# A minibinder against bacterial tRNA-specific adenosine deaminase

The target was a bacterial tRNA-specific adenosine deaminase, an enzyme that converts adenosine to inosine in transfer RNA. The site lay mainly on two helical stretches, one near the N-terminus and rich in glutamate, the other further along the chain and mixing nonpolar, polar and charged side chains.

Target sequence: MDELHLRFMETAIEEAEKAGQRDEVPIGAILVDESGNVLAKACNLTITASDPTAHAEILVLRQAAEKINNYRLLNTTLYVTVEPCLMCMGAIVHARVAKVVFGAWDPKWGAAGSLYDFSKDLRLNHQPEIIGGVCEDVCRTLMQSFFRRKRIARGQGSSRPESGSGRPDMHGAAEHRAGYEF

Starting sequence of the 70-residue minibinder: PVWKLYDAKSREFRLLLRVFANQLPGATPEERARLEELAAEGAPDEYAELFDRIYGGSFDEYFARHVRRQ

Folding the sequences together gives this model.
């Protein structure tokens, strides 16, 4: 196992823990340049920002592109705690990210080898290298623990704030992103 | 216990223990910091003893339940 990948994945895991502390799905990401500098770090913020695209990967790509004043992120490596979904893989391809290193596989939504594999579709103008399973046990445990706590909270009948308005059905968003069975 | 099958010095195992320390309800900041220290030092026997006292249950069972190999 590449020790450098383990070290950078640890940093992404710290971001994932921040998301979990904010009751977001615990997914974190960092982008690293070819010299080993961390260009950006982010965690999942879809609920906090009310933004369905506010995945850790998207936020990191935006931050890095802004920092270097270029949307092409050549020769970079993205470390993310969970396999990127189809949205994020599309962004990764557009950004020309060279490598994606991820932790836990996402059987339901993963687009880097599970449900789809955008890294091997030669119709696209770029194919990032994919390395999955780095710190997989840690990354999977973070996800499973989060959804276990959510299931327990639902089973205990946690009261919702009484409100005079109807509520959209948002119950599946967190499970949806994670792809893990509870 | 299943956690004794892990290499105590491996980065991945130490990260697991740190994750559990951060997730443990009822831990004071000082207790959490001590668990994180023990995780980083690769001292899982001392970690498990402290975890048991804070958790009020068995770290052996907690680990087995939360680290599922599928």
């Amino acid at each position: 196992m590449d020790e450098l990948h383990l070290r950078f994945m640890e940093t992404a895991i710290e971001e994932a823990e921040k998301a979990g502390q904010r009751d977001e799905v615990p997914i974190g990401a960092i982008l690293v340049d070819e010299s080993g500098n961390v260009l950006a770090k982010a965690c999942n913020l879809t609920i906090t920002a009310s933004d369905p695209t506010a995945h850790a990967e998207i936020l990191v790509l935006r931050q890095a592109a802004e920092k270097i004043n270029n949307y092409r992120l050549l020769n970079t490596t993205l470390y993310v705690t969970v396999e990127p979904c189809l949205m994020c893989m599309g962004a990764i391809v557009h950004a020309r990210v060279a490598k994606v290193v991820f932790g836990a596989w996402d059987p339901k939504w993963g687009a880097a080898g599970s449900l789809y594999d955008f890294s091997k579709d030669l119709r696209l103008n770029h194919q990032p290298e994919i390395i999955g399973g780095v710190c997989e046990d840690v990354c999977r445990t973070l996800m499973q623990s989060f959804f276990r706590r959510k299931r327990i909270a639902r089973g205990q009948g946690s009261s919702r704030p009484e409100s005079g308005s109807g509520r959209p059905d948002m119950h599946g968003a967190a499970e949806h992103r994670a792809g893990y069975e509870f | 216990p299943v956690w004794k099958l892990y290499d105590a010095k491996s980065r991945e195992f130490r990260l697991l223990l740190r994750v559990f320390a951060n997730q443990l309800p009822g831990a004071t900041p000082e207790e959490r910091a001590r668990l994180e220290e023990l995780a980083a030092e690769g001292a899982p026997d001392e970690y498990a003893e402290l975890f048991d006292r804070i958790y009020g249950g068995s770290f052996d069972e907690y680990f087995a339940r939360h680290v599922r190999r599928q």

Nothing was tested at the bench, and all structures and effects on binding described here were computed.

The binder's first helix lay across both stretches, while its fourth helix and tail approached target R140, T141 and R148. Each candidate was compared with the parent sequence, meaning the best design up to that point. Mutations always refer to the binder.

## R11H/R18T/V19I

Grafting R11H/R18T/V19I onto the starting design greatly loosened its predicted grip on the target. All three positions lay in the first helix. Binder R11 had formed salt bridges with target E3 and E10, R18 had paired with target E10, E14 and E17, and V19 had rested against target L142. The candidate could not be placed reliably. Removing two arginines from an acidic surface was a plausible cause, although no mutation was isolated.

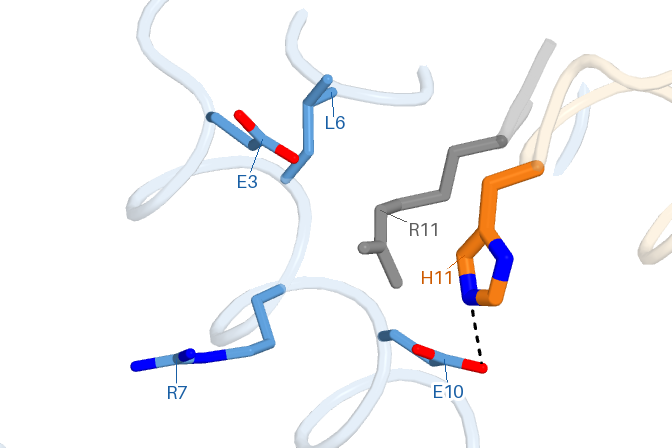
R11H beside target E3, L6, R7 and E10, with the old side chain gray, the new one orange and target residues blue. In every panel, a dashed line is a polar contact in that particular model; the text goes by what most predictions agree on, which may be fewer bonds.

## L15I

Set against the parent sequence, the L15I variant was predicted to bind more tightly. Leucine in the first helix had packed against target E10 and V138, and isoleucine kept these partners while also reaching I13. Because the two residues are isomers, the gain probably came from shape, with branching nearer the backbone fitting this patch better. Binder R11 also settled against target R7, while L16 lost touch with target D137. L15I was carried forward.

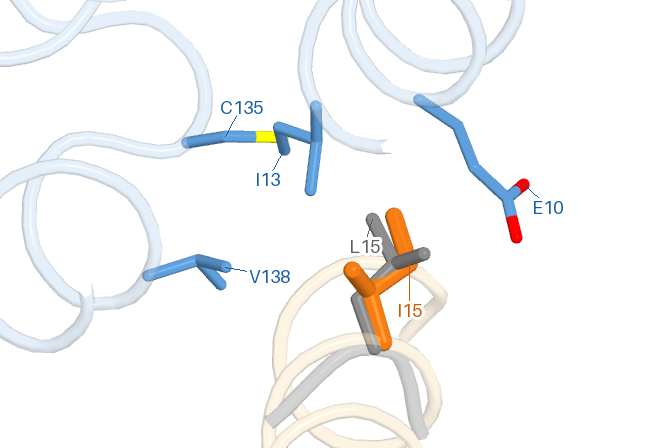
L15I with target E10, I13, C135 and V138.

## I15S/V19F/Q23D

For I15S/V19F/Q23D, computed binding was much weaker. Serine removed most of the side chain that had met target E10, I13 and V138. Phenylalanine added bulk beside target L142, and aspartate put a charge where glutamine had only grazed target L142, S145 and R149. No dependable bound arrangement emerged, and any of these changes could have contributed.

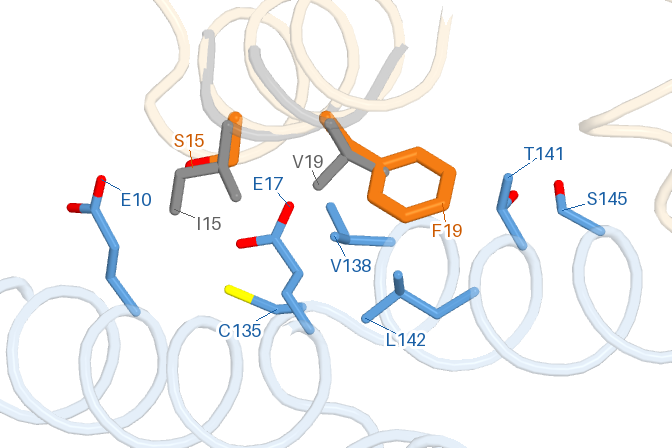
V19F and I15S laid onto the parent's pose, near target E10, V138, T141 and L142.

## E12R/R18G/V19T

After E12R/R18G/V19T, the binder showed a large loss in predicted affinity. Binder E12 had touched target C135 and sat near the like-charged D137, so reversing its charge might have relieved repulsion. However, glycine removed the arginine that paired with target E10 and E17 and tends to destabilize helices, while threonine brought a hydroxyl toward target L142. With no trustworthy model of the complex, the charge reversal could not be judged separately.

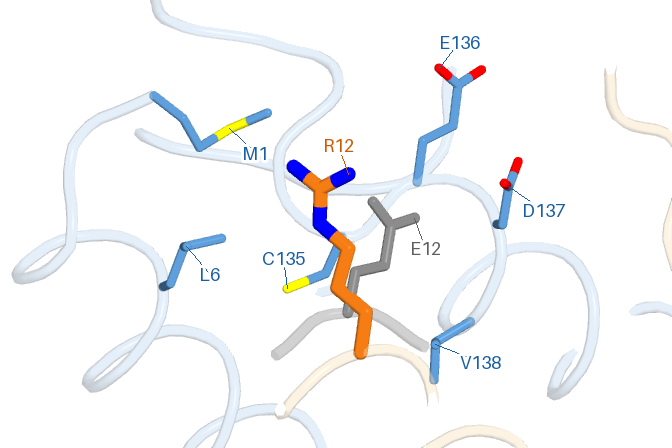
E12R near target L6, C135, E136, D137 and V138.

## F20I/H66V/Q70R

Adding F20I/H66V/Q70R to the parent sequence improved its modelled grip. Binder F20 had packed against target T141, whereas I20 made no lasting contact. In the fourth helix, H66 had made a backbone hydrogen bond with target T141 and leaned on R148, which V66 merely brushed. Terminal Q70 had skimmed target R140, and R70 found no regular partner.

Binder V19 did gain packing against target V138, so smaller side chains may have let the first helix seat better. The contacts otherwise explained little, and no single mutation could be credited. All three joined L15I in the parent sequence.

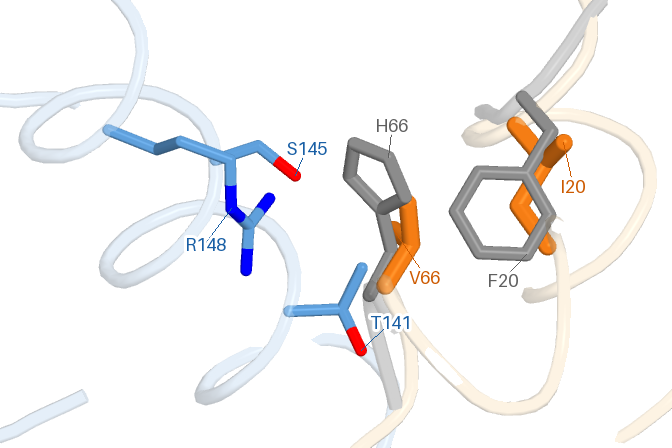
H66V and F20I with target T141, S145 and R148.

## N22Q

Compared with the parent sequence, the N22Q variant was expected to bind far more weakly. Asparagine in the first helix had hydrogen-bonded to target E17, but glutamine hardly met it. Neighboring binder Q23 also lost its hydrogen bond to target S145. Both side chains end in an amide, which suggested that one extra methylene had put the group out of register. The parent sequence was kept.

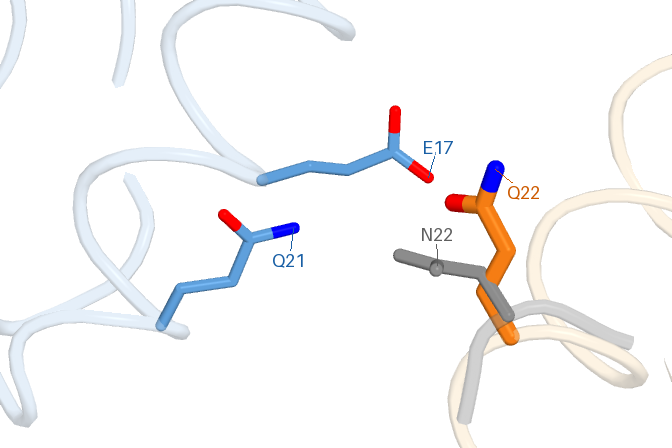
N22Q beside target E17 and Q21.

## I15L/E49R/R70Q

With I15L/E49R/R70Q, predicted binding fell steeply. Restoring leucine gave up the contact with target I13, while position 49 in the third helix and position 70 in the tail had no steady partner before or after. Binder R11 lost its salt bridge to target E3, and binder Y62 replaced Q23 in hydrogen bonding to target S145. The result agreed with a preference for I15, but the other mutations may have added to the loss.

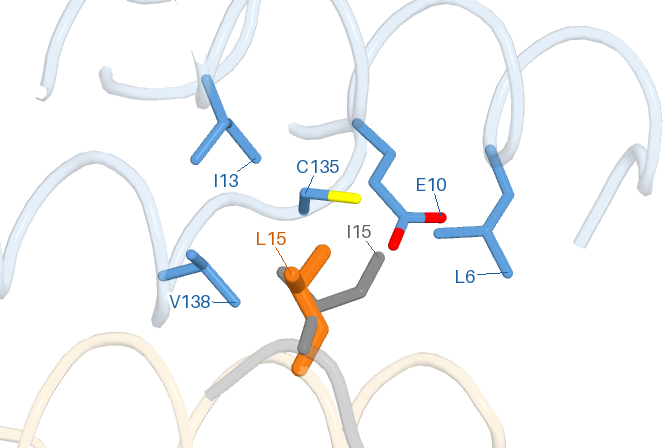
I15L with target L6, E10, I13, C135 and V138.

## Y6K/R11Y/R18H

Following Y6K/R11Y/R18H, modelled affinity dropped far below that of the parent sequence. Binder Y6, in the N-terminal loop, had hydrogen-bonded to target D137, and the arginines had engaged target E3, E10 and E17. Neither tyrosine nor a mostly neutral histidine supplies arginine's charge. As in the earlier candidate that replaced both arginines, the binder found no convincing position on the target.

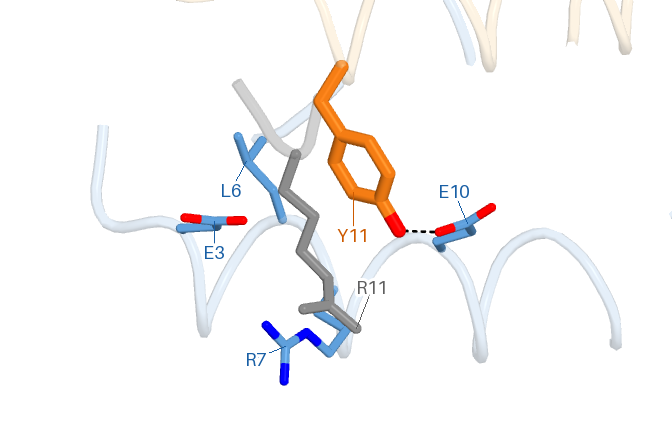
R11Y near target E3, L6, R7 and E10.

## R68A

Introducing R68A loosened the binder's predicted hold. In the tail, R68 had made a backbone hydrogen bond with target R140, despite lying near the like-charged R148. Alanine kept no stable contact, and the binder shifted, with its Q23 exchanging a hydrogen bond to target S145 for a backbone one with R149. Any relief of repulsion was apparently outweighed, perhaps because arginine had helped position the tail.

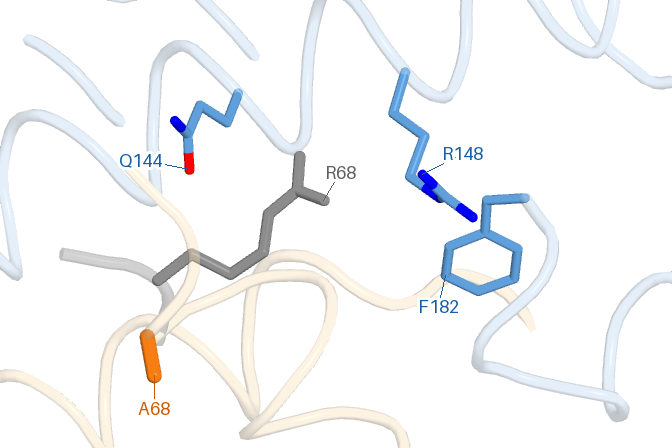
R68A with target Q144, R148 and F182.

## R68V

The R68V variant, measured against the parent sequence in the model, was the weaker binder. Valine likewise made no persistent contact, although adjacent binder V67 took up a backbone hydrogen bond with target R140. That replacement did not restore predicted binding. Together, alanine and valine suggested that arginine's length or polarity mattered, though the contacts did not show how.

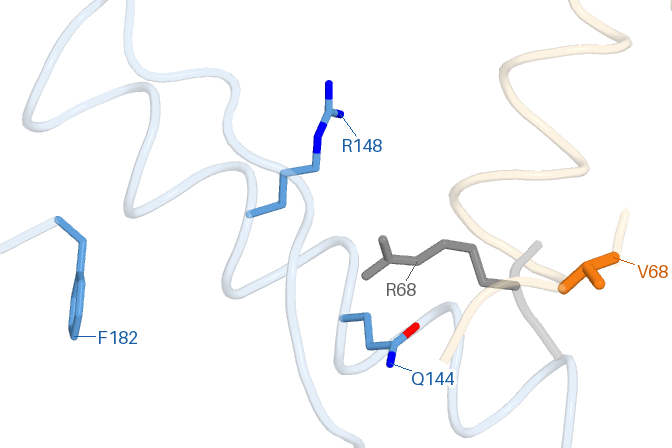
R68V with target Q144, R148 and F182.

## L16H

For L16H, predicted binding was much lower. Leucine in the first helix had packed against target V138 and T141. Histidine kept V138 but traded T141 for D137, and binder Q23 lost its hydrogen bond to target S145. New backbone hydrogen bonds from binder V66 and V67 to target T141 and R140, respectively, did not compensate. A polar ring probably suited this largely nonpolar spot poorly.

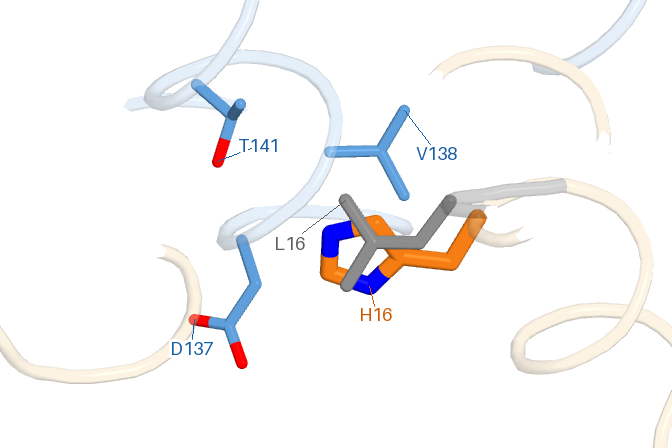
L16H beside target D137, V138 and T141.

## R11D/V66A/R68M

After R11D/V66A/R68M, the binder suffered a large loss in computed affinity. Aspartate at position 11 gave up the salt bridges to target E3 and E10 and only grazed L6. A66 remained marginal, and M68 lost the backbone bond to target R140. The binder moved, and its R14 paired with target E10. Placing a negative charge near glutamates was a likely cost, though R68 had also proved sensitive on its own.

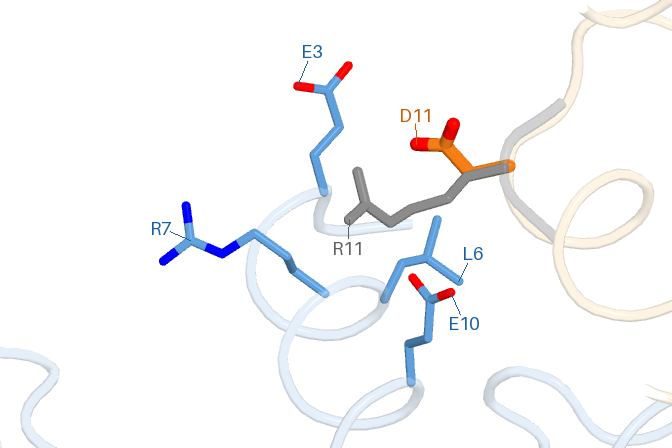
R11D near target E3, L6, R7 and E10.

## E30A/Y47F/Y55R

Grafting E30A/Y47F/Y55R onto the parent sequence weakened its modelled grip. These positions, in the second and third helices, had no sustained contact with the target in either design. Binder Q23 lost its hydrogen bond to target S145, while R68 gained a salt bridge with target D137. An indirect effect through the binder's fold was possible, but the contacts gave no clear explanation.

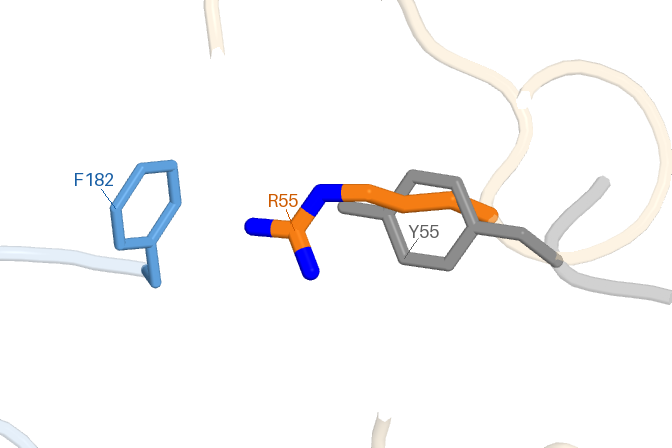
Y55R with target F182.

## Y6F/I15L/R70Q

Relative to the parent sequence, the Y6F/I15L/R70Q variant was predicted to bind less tightly. Phenylalanine lacked tyrosine's hydroxyl and lost the hydrogen bond to target D137. Leucine again missed target I13, and position 70 stayed unengaged. The binder shifted, with its Q23 hydrogen-bonding to target R149 instead of S145. Both lost contacts at the mutated positions could have mattered, but their shares were unresolved.

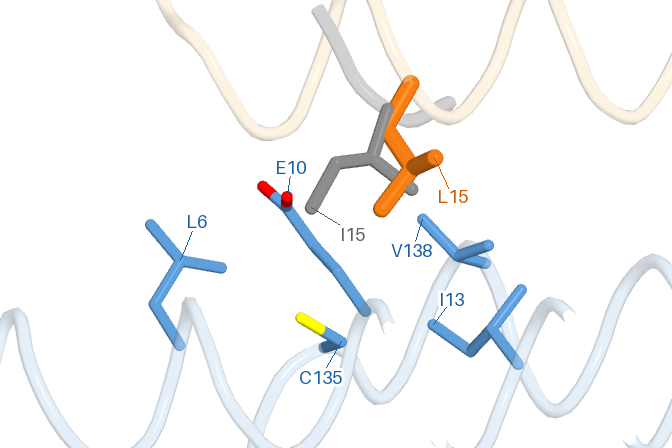
I15L among target L6, E10, I13, C135 and V138.

## Q23H

With Q23H, expected binding was far lower. Glutamine in the first helix had hydrogen-bonded to target S145, whereas histidine packed against L142 instead. A rigid, polar ring may have fitted poorly there, giving up the hydrogen bond without offering a good nonpolar surface in return.

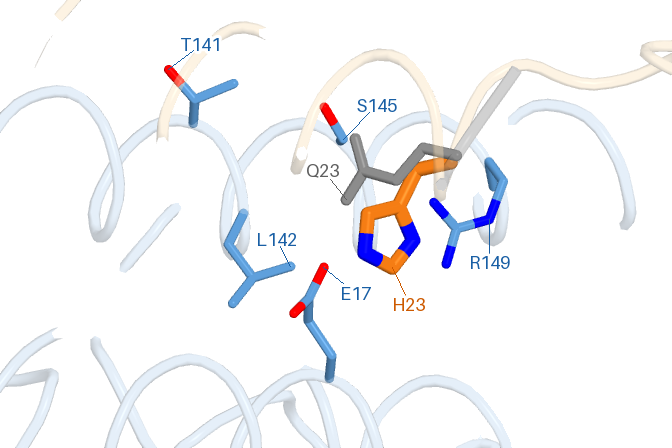
Q23H near target E17, T141, L142, S145 and R149.

## R11N

After R11N, the binder showed a loss in predicted affinity. Asparagine managed a hydrogen bond with target E3, but the salt bridges to E3 and E10 disappeared, as did packing against L6 and R7. This single mutation supported what the combined ones had suggested, that position 11 benefited from both arginine's charge and its reach.

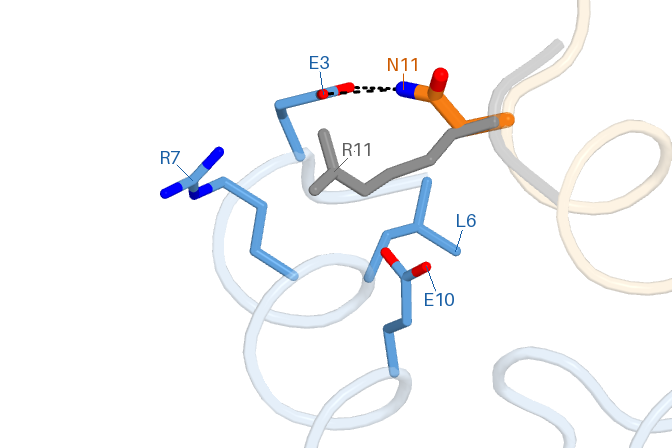
R11N beside target E3, L6, R7 and E10.

## L16F/Q23L/V67T

Grafting L16F/Q23L/V67T onto the parent sequence left its predicted grip about the same. Unlike histidine, F16 kept both target V138 and T141, and it added D137. L23 exchanged the hydrogen bond for packing against target L142 and S145. Position 67 in the tail stayed peripheral, while binder V66 gained contact with target T141. Nonpolar packing thus seemed able to stand in for the Q23 hydrogen bond, although gains and losses among the mutations may have cancelled. The parent sequence was retained.

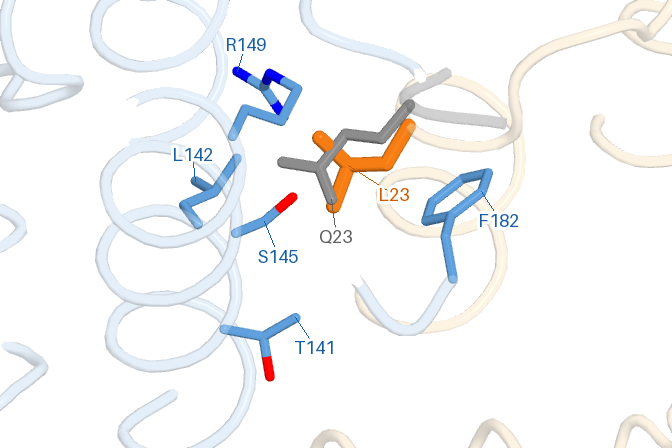
Q23L with target T141, L142, S145, R149 and F182.

## The resulting design

The best design carried L15I/F20I/H66V/Q70R. It was predicted to bind far better than the starting design, and its interface was modelled with confidence.

Final sequence: PVWKLYDAKSREFRILLRVIANQLPGATPEERARLEELAAEGAPDEYAELFDRIYGGSFDEYFARVVRRR

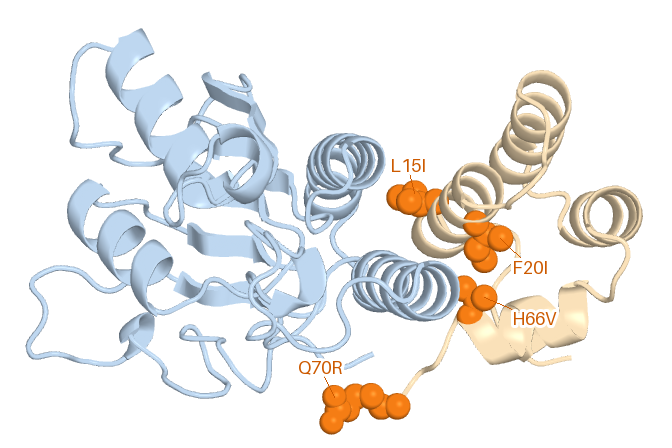
The whole final complex, with the target pale blue, the binder pale orange and side chains differing from the start as orange spheres.

## What the target wants from a binder

The predictions favored a first helix with a nonpolar center flanked by charged and polar groups. Binder I15, L16 and V19 covered target I13, V138, T141 and L142, with isoleucine preferred to leucine at position 15. Arginines at 11 and 18 met the acidic E3, E10 and E17, although R18 was never changed alone. Position 22 favored the short amide of asparagine for target E17, and Q23 hydrogen-bonded to target S145. Phenylalanine at 16 and leucine at 23 appeared tolerable in the one combination tried.

Outside that helix, the predictions favored keeping R68, whose backbone bond engaged target R140. Binder Y6 and R69 both met target D137, though neither was tested alone. The combination I20, V66 and R70 was favored only as a group.

The models argued against removing the positive charge at 11, lengthening the amide at 22, placing histidine at 16 or 23, and putting a small nonpolar residue at 68. They also cautioned against assuming that positions away from the interface could be changed freely.